Substitutions in a minibinder against a Solanaceae ubiquitin-like protein

The binder covered a patch of the target where a strand runs beside the end of a helix, with aromatic and aliphatic side chains in the middle and charged ones around the rim. The target was a ubiquitin-like domain-containing protein from Solanaceae, possibly just one domain of it, and the binder was a 93-residue helical minibinder. Nothing was measured at the bench: all structures and effects on binding came from computation.

Target sequence: MAGGPRIRIKVESPTSKFYTEVRGNSTVKELMKIIIKVWGDEYMSVYHKSTKMKSDQPLSAYHIKDGSIVKIKIFAEPPDEPPQRPTWTRQPLASGHST

Starting binder: SAEEIIEDFIRLREKEAKFNSAKALIEFRRKLEKAAKNPDDVNKIYSVLLKLKNEASDEQLAFIARILLRRARKYKSLAPLREKIEELLREAQ

A loop and helix 2 of the binder lay against the target's F18, Y19, T20, K37 and V38, while helix 4 reached K17 and the stretch from V38 to D41. Each round was compared with the baseline, the best design up to that point.

Round 1 tried A17P, at a binder loop alanine with no steady target contact. The substitution was predicted to be harmless but no help, and was set aside. The pose shifted, though the proline found no lasting contact either.

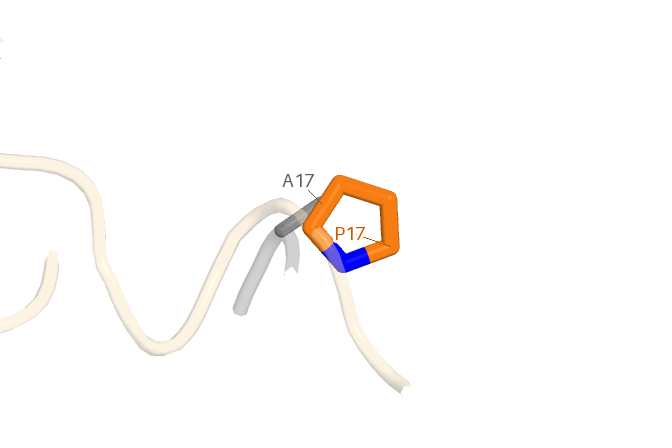
A17P, with no target residue close enough to draw; close-ups show old side chains in gray, new ones in orange and target residues in blue. Only one of the repeated predictions is pictured each time, with dashes for its possible hydrogen bonds; the text follows the consensus of the predictions, so the two can differ.

R29H, in round 2, replaced a helix 2 arginine that grazed the target from I36 to G40. Predicted affinity fell sharply, and the substitution was dropped. No reliable pose emerged, suggesting that the arginine's reach or charge mattered more than its light contacts implied.

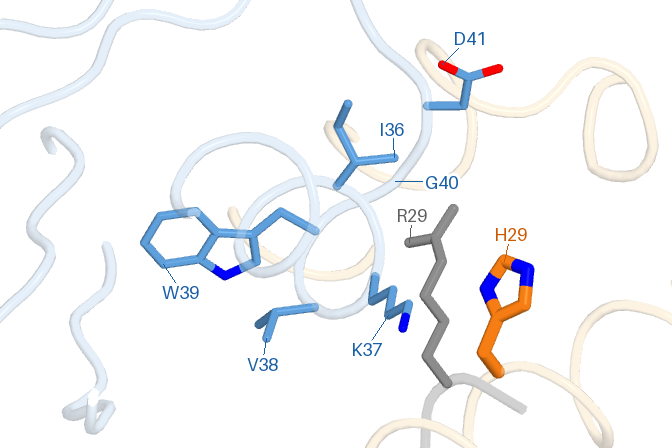
R29H, laid onto the earlier pose, beside target residues I36 to D41.

Round 3 made E7K in helix 1, where the glutamate had no lasting contact with the target. This was a predicted gain and became the baseline. The lysine also stayed clear of the target, so the contacts offered no explanation.

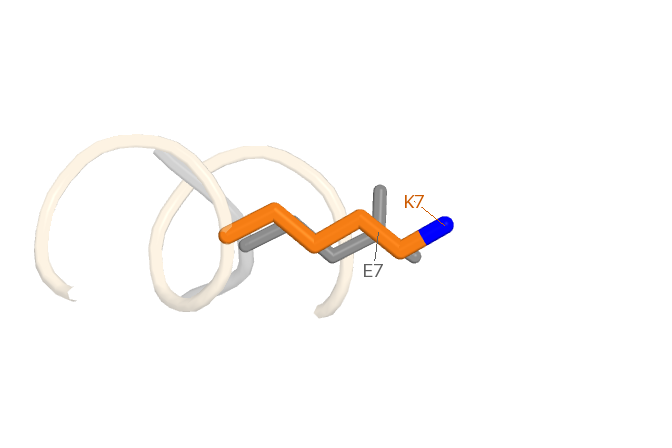
E7K, with the old binder laid onto the new pose and no target residue near enough to draw.

In round 4, S21D changed a binder loop serine that brushed the target's Y19. It was predicted to strengthen binding and was carried forward. The aspartate formed a salt bridge with the target's R8, probably adding an anchor that the neutral serine could not supply.

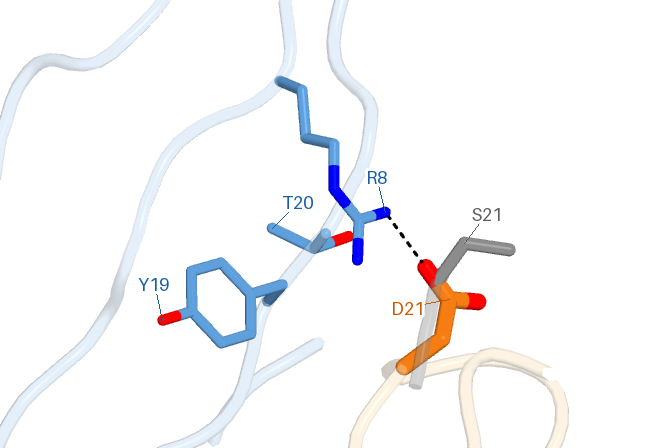
S21D with the target's R8, Y19 and T20.

Round 5 introduced E55K at a helix 3 glutamate lying away from the interface. Predicted affinity hardly moved, and the baseline stood. The lysine gained no steady partner on the target.

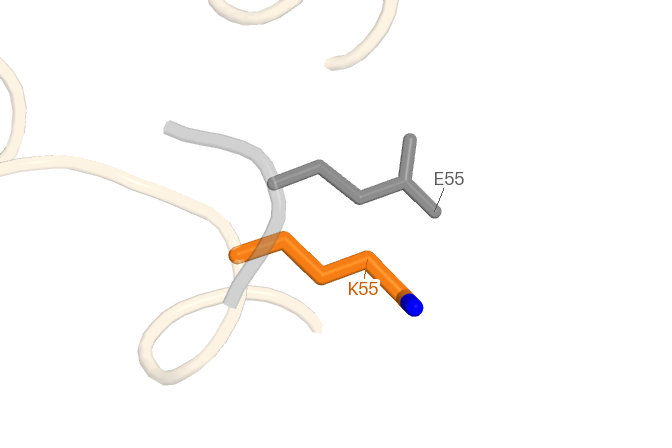
E55K, with no target residue within drawing distance.

Round 6 brought A22V to helix 2. The alanine nestled against the target's F18 and T20, and its backbone hydrogen-bonded to that of Y19. The calculation strongly disfavored the substitution, which was discarded. The binder could not be placed with confidence, most likely because a branched side chain would not fit where the backbones came so close.

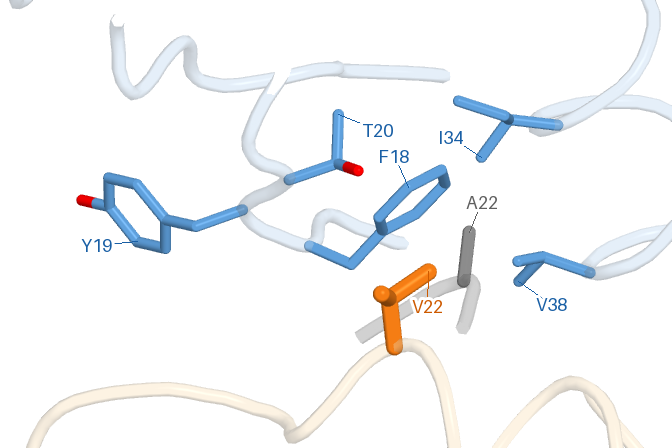
A22V among the target's F18, Y19, T20, I34 and V38.

Round 7 tested R29Q, at the binder arginine then skimming the target from K37 to G40. The result was a large predicted loss, leaving the baseline in place. Glutamine touched only K37 and V38, and lightly; the pose moved, and the binder's R70 lost its hydrogen bond to the target's G40 backbone. Both histidine and glutamine are shorter than arginine and largely uncharged, so this helix end may want a long cation, which would suit its exposed carbonyls.

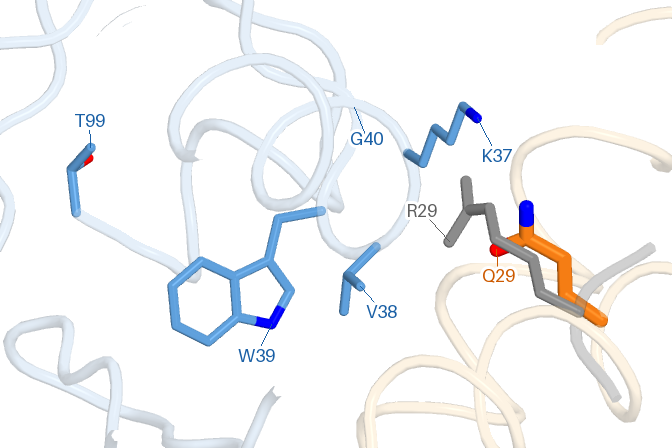
R29Q near the target's K37, V38, W39 and G40.

N20G followed in round 8. This binder loop asparagine rested on the target's Y19 and shared a backbone hydrogen bond with it. The substitution was predicted to weaken binding and was not kept. Glycine retained the hydrogen bond but lost the packing, and the pose shifted. The side chain apparently contributed, and glycine may also have loosened the loop.

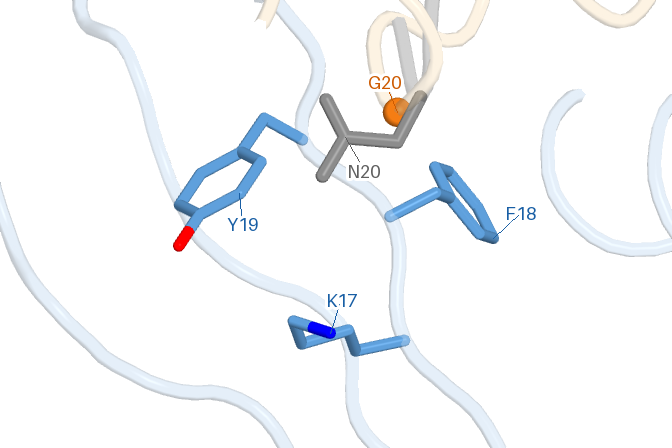
N20G alongside the target's K17, F18 and Y19.

In round 9, I26L altered a helix 2 isoleucine that sat against the target's K37 and V38. It was predicted to be very harmful and was rejected. Leucine met the same residues, and the binder's R29 even gained a hydrogen bond to the K37 backbone, but the pose shifted. The contacts did not account for the loss; perhaps the exact shape of isoleucine mattered for seating the helix.

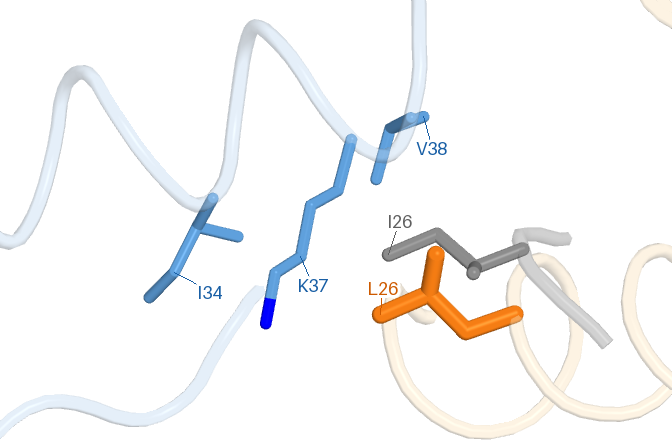
I26L facing the target's I34, K37 and V38.

Round 10 made E59F in helix 4, where the glutamate had a salt bridge with the target's K17. Predicted affinity rose, and this became the baseline. Phenylalanine only grazed the target's S16 and K17, while the binder's R66 picked up a salt bridge with the target's D41. An exposed ion pair can be worth little, and helix 4 may have settled better, though the ring's own contacts explained little.

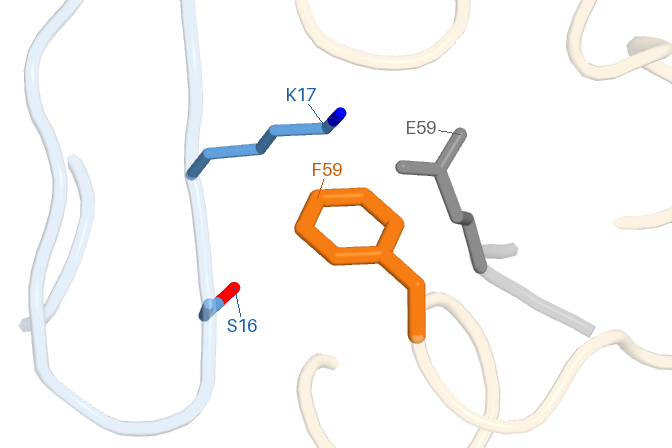
E59F next to the target's S16 and K17.

Round 11 combined A17P and E55K. The binder's alanine now lightly touched the target's R8, and the glutamate still had no steady partner. The pair was favored by the calculation, and both were kept. Proline touched R8 just as lightly and lysine stayed off the interface, leaving the gain unexplained. Each had been neutral alone on an earlier baseline, so neither could take the credit.

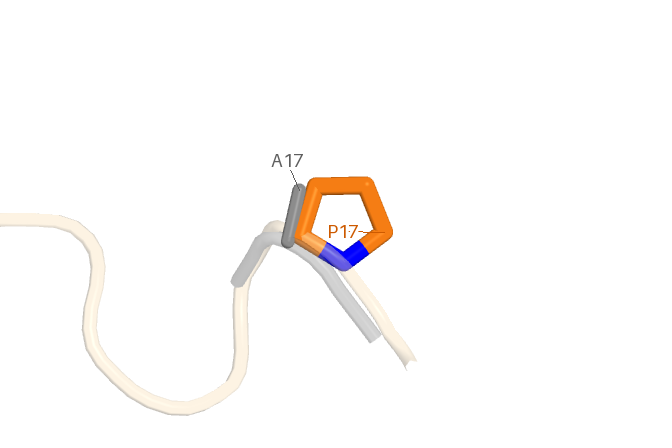
A17P in the binder loop, with no target residue drawn.

Round 12 paired N20L with L25A. The binder's asparagine lay on the target's Y19, and its helix 2 leucine packed against the target's F18 and V38. Together they were predicted to weaken binding greatly, and neither was retained. There was no dependable pose. Alanine could have left a hydrophobic gap and leucine could have disturbed the loop, but their effects were inseparable.

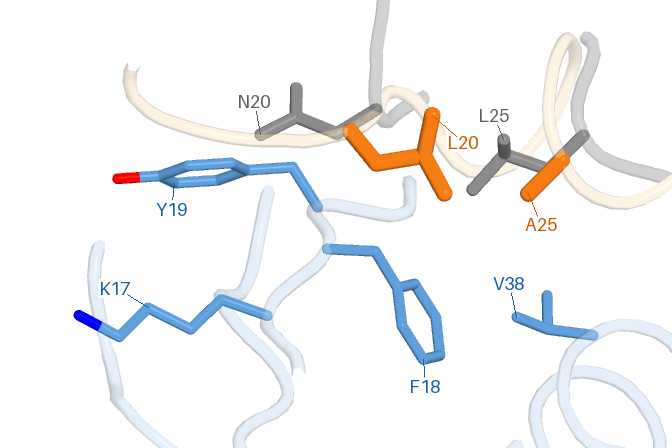
N20L and L25A with the target's K17, F18, Y19 and V38.

I26K and R66K came together in round 13. The binder's isoleucine lay against the target's K37 and V38, and its helix 4 arginine by then only brushed W39. A steep predicted loss followed, so the baseline held. The complex had no convincing arrangement. Lysine beside the target's K37 could bring repulsion as well as the wrong shape, although R66K may have contributed.

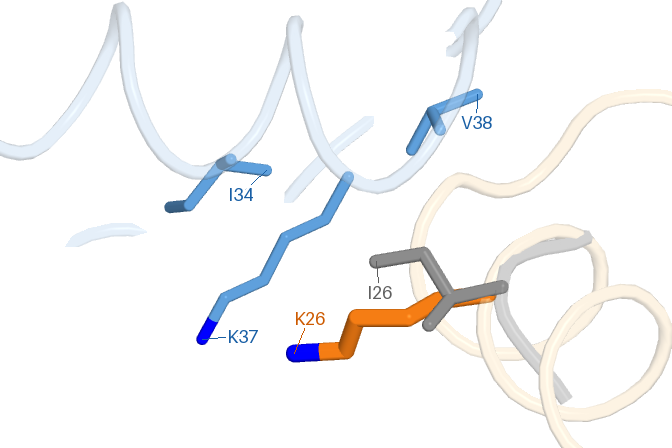
I26K by the target's I34, K37 and V38.

Round 14 joined D21S, at the binder aspartate paired with the target's R8, to L25F, at the leucine resting on the target's F18 and V38. The calculation heavily disfavored the combination, and it was abandoned. No trustworthy pose was found. Serine could not make the salt bridge, but earlier designs had docked with serine there, so crowding by phenylalanine was a plausible, unisolated cause.

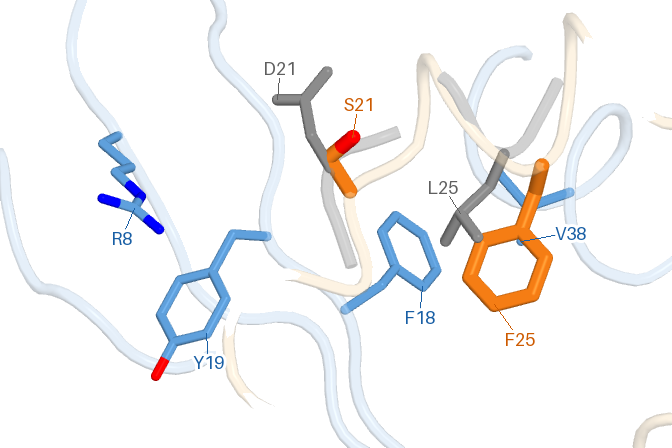
L25F and D21S with the target's R8, F18, Y19 and V38.

In round 15, N20Y replaced the binder asparagine lying against the target's Y19. Predicted affinity fell a long way, and asparagine stayed. Tyrosine kept the backbone hydrogen bond but, like glycine, lost the packing. The binder's F59 now leaned on the target's S16, but its D21 lost the salt bridge to R8, and its R29 lost a hydrogen bond to the V38 backbone. The bulky ring probably unsettled neighboring anchors.

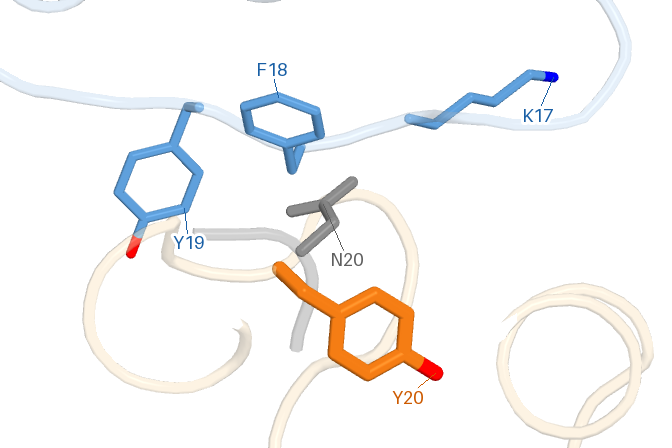
N20Y, with the old binder laid onto the new pose, near the target's K17, F18 and Y19.

Round 16 tried D21R, reversing the binder charge that faced the target's R8. This was predicted to be severely harmful and was not adopted. The arginine paired with the target's E21 instead, and the pose shifted. Repulsion from R8 seemed the likely cause, with the new salt bridge failing to compensate.

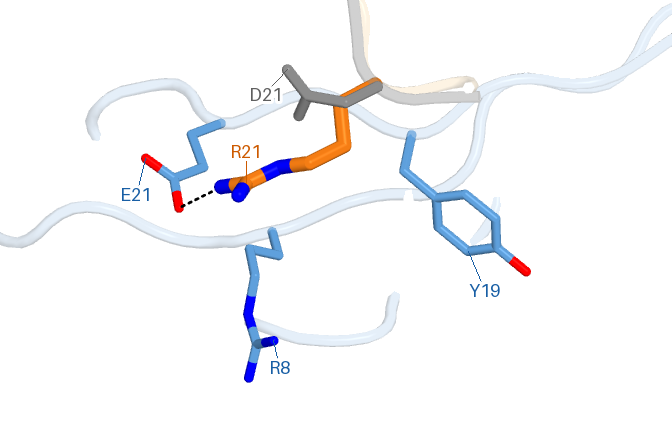
D21R with the target's R8, Y19 and E21.

The best design overall was the one from round 11, carrying E7K, A17P, S21D, E55K and E59F. The calculation favored it by a wide margin over the start, and its interface was modelled with confidence.

Final binder: SAEEIIKDFIRLREKEPKFNDAKALIEFRRKLEKAAKNPDDVNKIYSVLLKLKNKASDFQLAFIARILLRRARKYKSLAPLREKIEELLREAQ

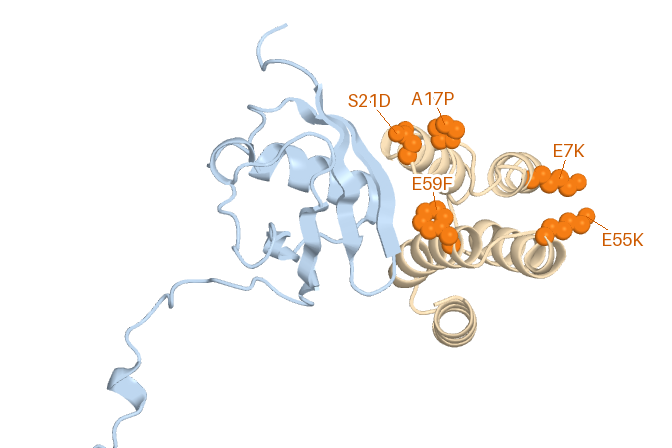
The whole final complex, with the target pale blue, the binder pale orange and side chains that differ from the start as orange spheres.

Along the target's strand, the predictions favor a binder that hydrogen-bonds to the Y19 backbone through positions 20 and 22, with asparagine at 20, an acid at 21 for the target's R8, and a small alanine at 22. Over the target's F18, K37 and V38 they favor aliphatic packing from the binder's L25 and I26, although L25 was only varied alongside other substitutions. At the end of the target's helix they favor arginine at binder position 29, reaching the V38 backbone. The binder's F63 on V38 and W39, R70 on G40 and E42, and Q93 on T15 completed the modelled interface but were never varied. The salt bridge to the target's K17 appeared dispensable, with phenylalanine preferred at binder position 59.

The predictions argue against glycine or a bulky ring at binder position 20, a positive charge at 21, a larger side chain at 22, even a leucine at 26, and shorter neutral residues at 29. They favor preserving this closely fitted center and seeking gains around its rim.